Student: Which surface does this nanobody cover on its target, a PIG-L deacetylase family protein from Georgenia faecalis?

Target: MRVLVLSPHPDDDVIGCGGTLRQLVLGGAQVDVVYVTSGENGGLGRPPEEIATTRETEARQAAEVMGYASVRFLRRPEGGLEPDTTLVPALIGLVRELRPALALLPHARDGHVDHVATHRAGVRAVAAAAGPWYSGVGGDPHAVPVVLGYEVWTPIEAPALVRDVTDAHETQVRALELHASQVADFAYEQFIAGLNSYRGALLGRGRMAEAFDVLQLPGGLDLGALVGG

Starting nanobody: EVQLVESGGGLVQPGGSLRLSCAASGFTFGNNAMSWVRQAPGKGLEWVSYISRTGTTINYADSVKGRFTISRDNSKNTLYLQMNSLRAEDTASYYCARYFPPISGYDVWGQGTLVTVSS

Predicted complex (target, then binder):
């Protein structure tokens, strides 16, 4: 199974769905992560190029711990994703090239402007990639069967899916710690532990969970087969 | 209530020194990177210095490199700025600010402490 992850900045993949991604890798999935920006505008007093190089290196190191099949950097401008007219065509090409069965991207109302922009561009790209449109981009059409929205800064109010990730949480934290420049700025490990234990509380004592919006399901879903009858 | 309170400003002669303090309360101080930012009379905000949550990464604006030293004591919930070789151009209100990742910026600011460098 191929999984495509759209991550607005290096680390959002691990924060929002790292437990789920680790479980998918252990189950034999090929996870491809696409970083839309390199997070280059987050460091005061440092040139953006230096920050981008540091964060790309950290993301590659975290990818080794997670067992991702590949990482790619689109290097679109942090904070300027909405006016970037090249992002949706690039994502269409990646969807057609990678042909994922599952795409993960930030949910629609996550609390950072780049997360909202990535969600909007990703949803458009998935829809467009399924048809014969955008012939200049290349690649054969591909319909992504399942699309999920993950949470980073703004919890999903009524999540459609909650996954027990207890067995993958330790690896998720180790991968997060390899984003060392980001852990220096904020205690992300405490943040993840808080959110995942909140989501896991209804599953049992000591459980950790990740929550998702379901943005798309397969078009041929048989509701009669699902309800047993 | 999350608060940052600066102190230690005052009148100083050129070439002199001051040490600013920023007392933090209402949050886990060691969870966040911090900055000093200044505003000269009639001017905009100018970033001065940054320190990581553990103190291991530090950056300065070019205008203050070699003269100012940022530090923190997480056990005392306090951020510091040691200002040496002060110049008239350093006259400003100095603010401490908490870095807040969801906005890629600073969400909590102190009320500022005035530093006046004049003969």

Tutor: Numbering each chain sequentially, it covers the target's V183 to Q190 stretch and loops bearing L44, H112 and W153. The structures and binding outcomes here are all computed, not measured.

Student: What do the binder changes N59Y and P102W do? N59 in CDR2 rests against target R46, and P102 in CDR3 against W153.

Tutor: Predicted affinity decreases sharply, and no reliable pose emerges. Either larger ring might crowd the interface.

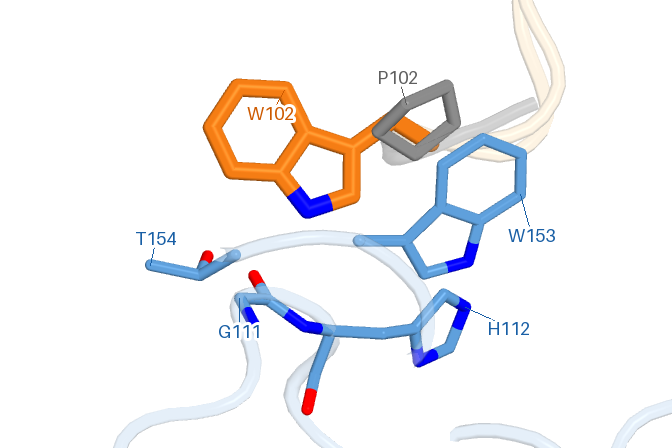
P102W near target G111, H112 and W153, with the old side chain gray, the new one orange and target residues blue. Each close-up shows one of several predicted models, with close polar atoms joined by dashes; the text follows the consensus of the predictions, so the two can differ.

Student: And R53D with Y106E? In CDR2, R53 hydrogen-bonds to the target backbone at V183 and A184, lies against A184, F186 and A187, and forms a salt bridge with E189. Y106 in CDR3 touches target L44.

Tutor: This variant is predicted to bind far more weakly, with no dependable placement. Acids plausibly suit neither the negative E189 nor the greasy L44.

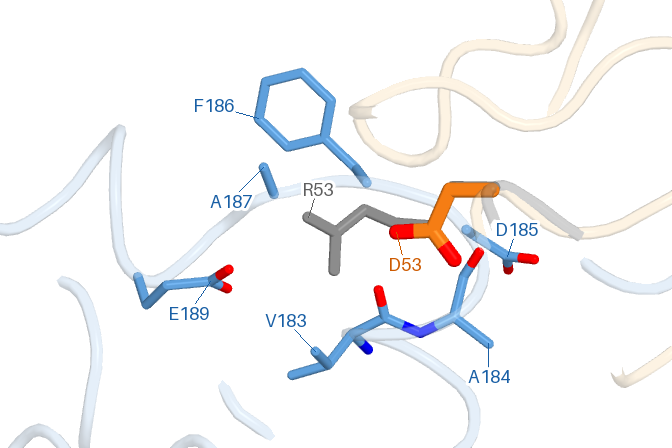
R53D overlaid on the earlier design's pose, near target A184, F186 and E189.

Student: What about N32F with P102E? N32 in CDR1 only grazes target D185 and F186, while P102 meets W153.

Tutor: Predicted affinity increases, making this the current lead. F32 packs against target F186, and E102 against G111 and W153, though binder Y106 leaves L44. Aromatic packing may help, but the credit belongs to the pair.

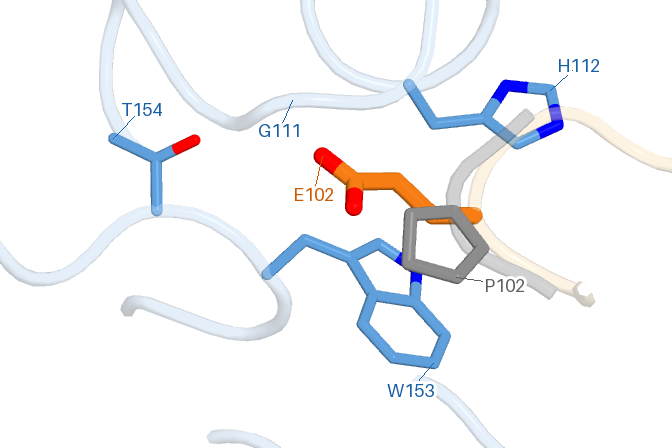
P102E near target G111, H112 and W153.

Student: Suppose R53N alone replaces the arginine that spans target V183 to E189?

Tutor: A large decrease in affinity is predicted, and the pose is uncertain. Asparagine may be too small to cover that stretch.

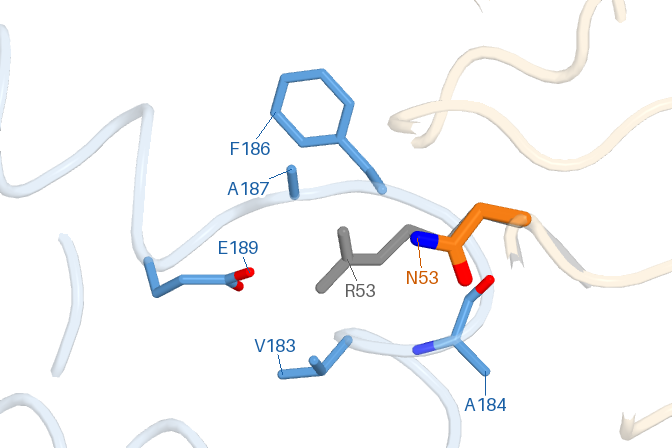
R53N overlaid on the earlier design's pose, near target V183, F186 and E189.

Student: How about N31F with I103V? N31 in CDR1 makes a backbone hydrogen bond with target A187 and another bond to Q190. I103 in CDR3 has no lasting contact.

Tutor: The pair is predicted to bind more tightly and joins the current lead. F31 keeps the backbone bond and packs against A187 and Q190. V103 brushes target H112, and binder Y106 gains a hydrogen bond to the G43 backbone. The ring may cover this patch better, though neither change is isolated.

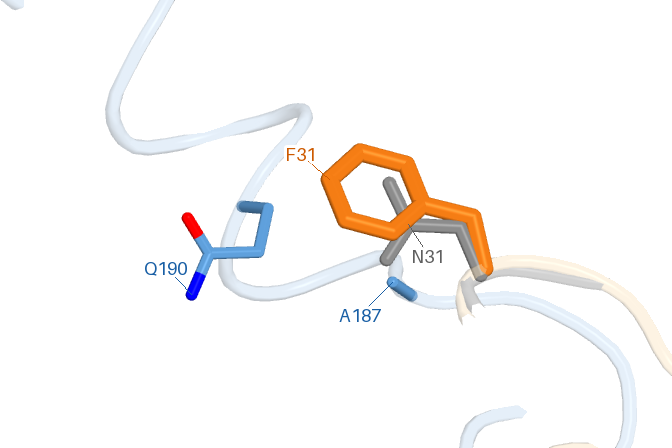
N31F beside target A187 and Q190.

Student: Then what does Y106T do, given that the tyrosine now touches and bonds to target G43?

Tutor: Predicted affinity decreases. T106 touches target L44 instead, and binder F100 loses its packing on W153 and F186. The tyrosine may help position CDR3.

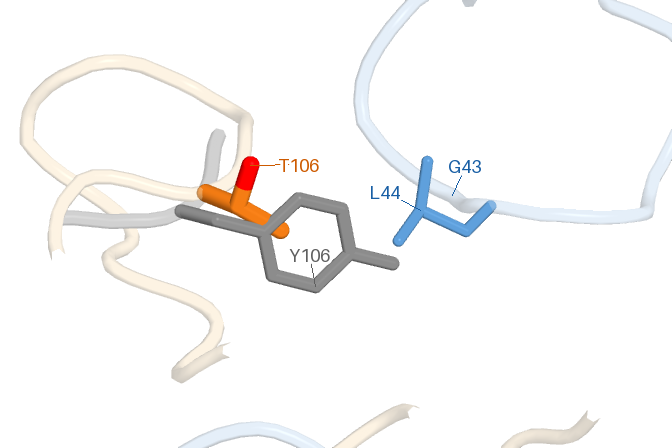
Y106T near target G43 and L44.

Student: And R53H, replacing the arginine that grips the target backbone and pairs with E189?

Tutor: Tighter binding is predicted, so H53 enters the current lead. It keeps the backbone bonds and the packing on A184, F186 and A187, without the salt bridge. Binder F31 gains target F186, while Y50 and Y99 lose L44, and Y106 loses its G43 bond. A compact ring may fit better, but the contacts don't fully explain the gain.

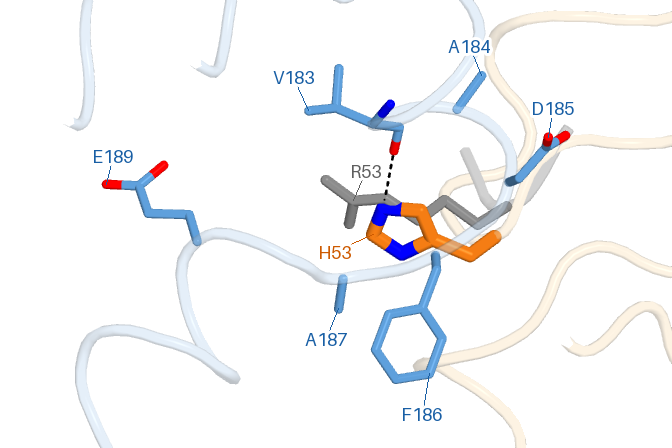
R53H beside target A184, F186, A187 and E189.

Student: What of Y50R with H53D? Y50 in CDR2 hydrogen-bonds to target D185, and H53 holds the neighbouring backbone.

Tutor: Predicted affinity drops steeply, with no trustworthy pose. Aspartate may again be too small and too near E189, though R50 could also be responsible.

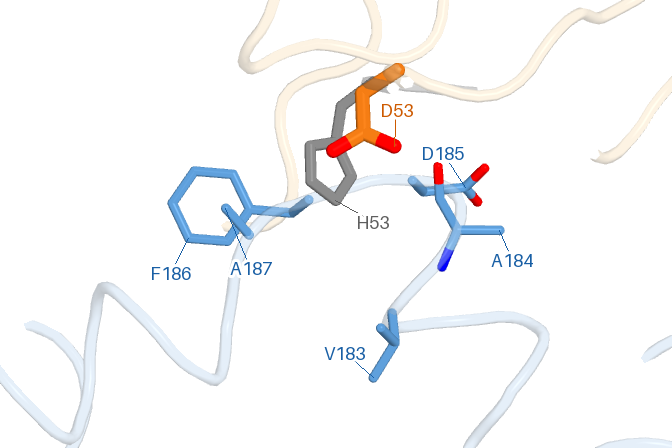
H53D near target A184, D185 and F186.

Student: How does S52W with E102S fare? S52 in CDR2 sits against target A184, and E102 against G111 and W153.

Tutor: It is predicted to bind much more weakly and finds no convincing placement. Tryptophan may not fit where serine does, and S102 may give up packing.

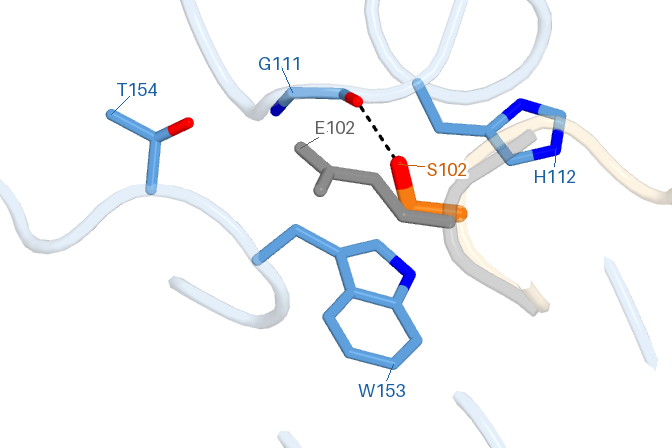
E102S near target G111, H112 and W153.

Student: And I58T, at a CDR2 position with no persistent target contact?

Tutor: Predicted affinity is essentially unchanged. T58 also makes no lasting contact, which probably explains it. The current lead keeps I58.

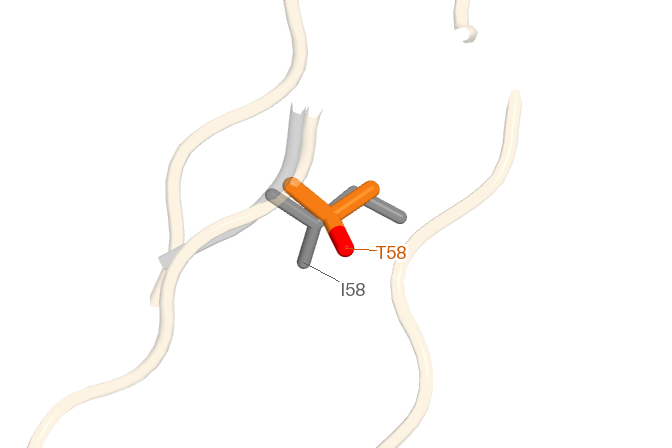
I58T, with no target residue close enough to draw.

Student: What happens with H53K, where the histidine lies against target A184, F186 and A187?

Tutor: Weaker binding is predicted. Yet K53 keeps those contacts and the backbone bonds, restores the E189 salt bridge and adds a bond to the F186 backbone. Binder Y50 and Y99 regain target L44, and Y106 trades L44 for G43, while F31 loses F186. That last loss or lysine's flexibility might matter, but the contacts give no clear answer.

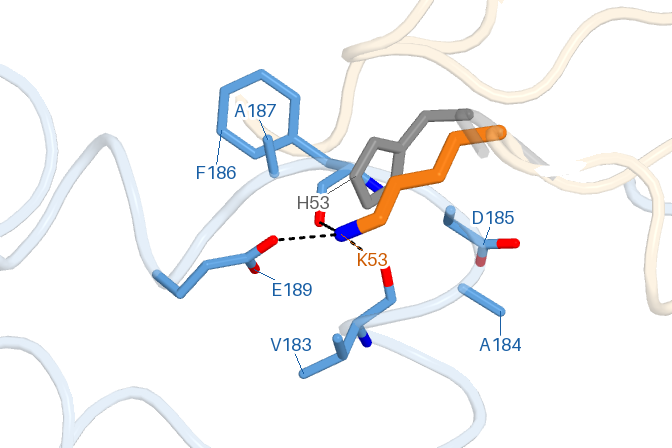
H53K beside target V183, F186 and E189.

Student: What about F32G with Y106H? F32 rests on target F186, and Y106 on L44.

Tutor: Predicted affinity decreases greatly. H106 still reaches L44, but G32 only skims D185 and F186, and binder F100 loses W153. Lost aromatic packing is a likely cause, though the two effects can't be separated.

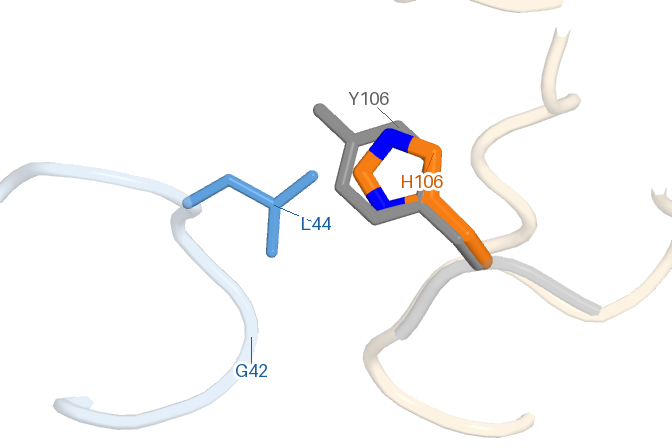
Y106H near target G42 and L44.

Student: And S104D with G105Q in CDR3? S104 now hydrogen-bonds to target E78 and H112, while G105 grazes G42.

Tutor: This variant is predicted to bind more weakly. D104 keeps the H112 bond but sits near the target's acidic E78 and D114, suggesting repulsion. Q105 makes no stable contact, and binder F100 comes away from W153 and F186.

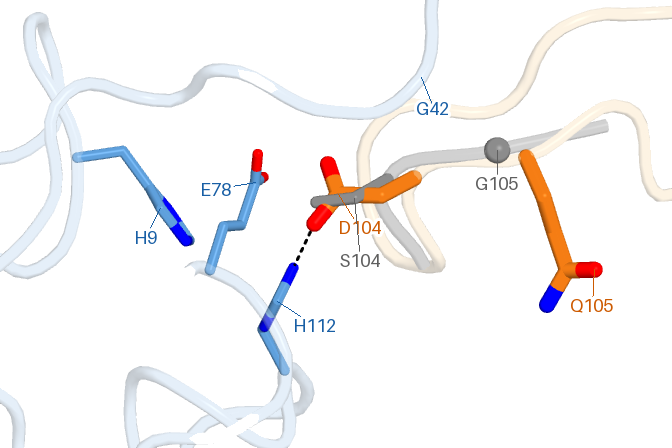
S104D and G105Q near target G42, E78 and H112.

Student: What do F32E and F100Q do? Both phenylalanines touch target F186, and F100 in CDR3 also meets W153.

Tutor: Predicted affinity falls a long way, with no credible pose. Polar side chains probably substitute poorly against these aromatic residues.

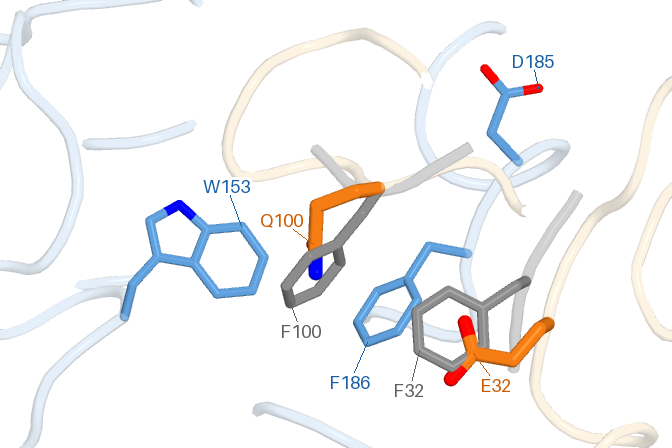
F32E and F100Q near target W153, D185 and F186.

Student: So which design is best overall?

Tutor: The one carrying N31F, N32F, R53H, P102E and I103V, predicted to bind far more tightly than the starting nanobody.

Final nanobody: EVQLVESGGGLVQPGGSLRLSCAASGFTFGFFAMSWVRQAPGKGLEWVSYISHTGTTINYADSVKGRFTISRDNSKNTLYLQMNSLRAEDTASYYCARYFPEVSGYDVWGQGTLVTVSS

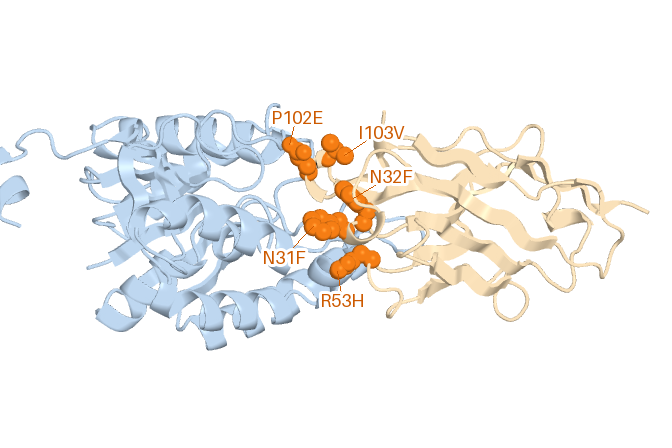
The final complex, with the target pale blue, the binder pale orange and changed side chains as orange spheres.

Student: What does this target want from a binder?

Tutor: The predictions favor aromatics at binder positions 31, 32 and 100, which with P101 cover the target's F186 and its neighbours, including W153. At 53 they favor histidine, holding the V183 and A184 backbone, over arginine, lysine or asparagine. They support keeping Y50 bonded to target D185, a small residue at 52, a neutral hydrogen-bonding one at 104 and tyrosine at 106. E102 is compatible with the W153 patch.

Avoid acids at 53 and 104, bulk at 52 and removal of the aromatic rings, remembering that much of this evidence comes from paired changes.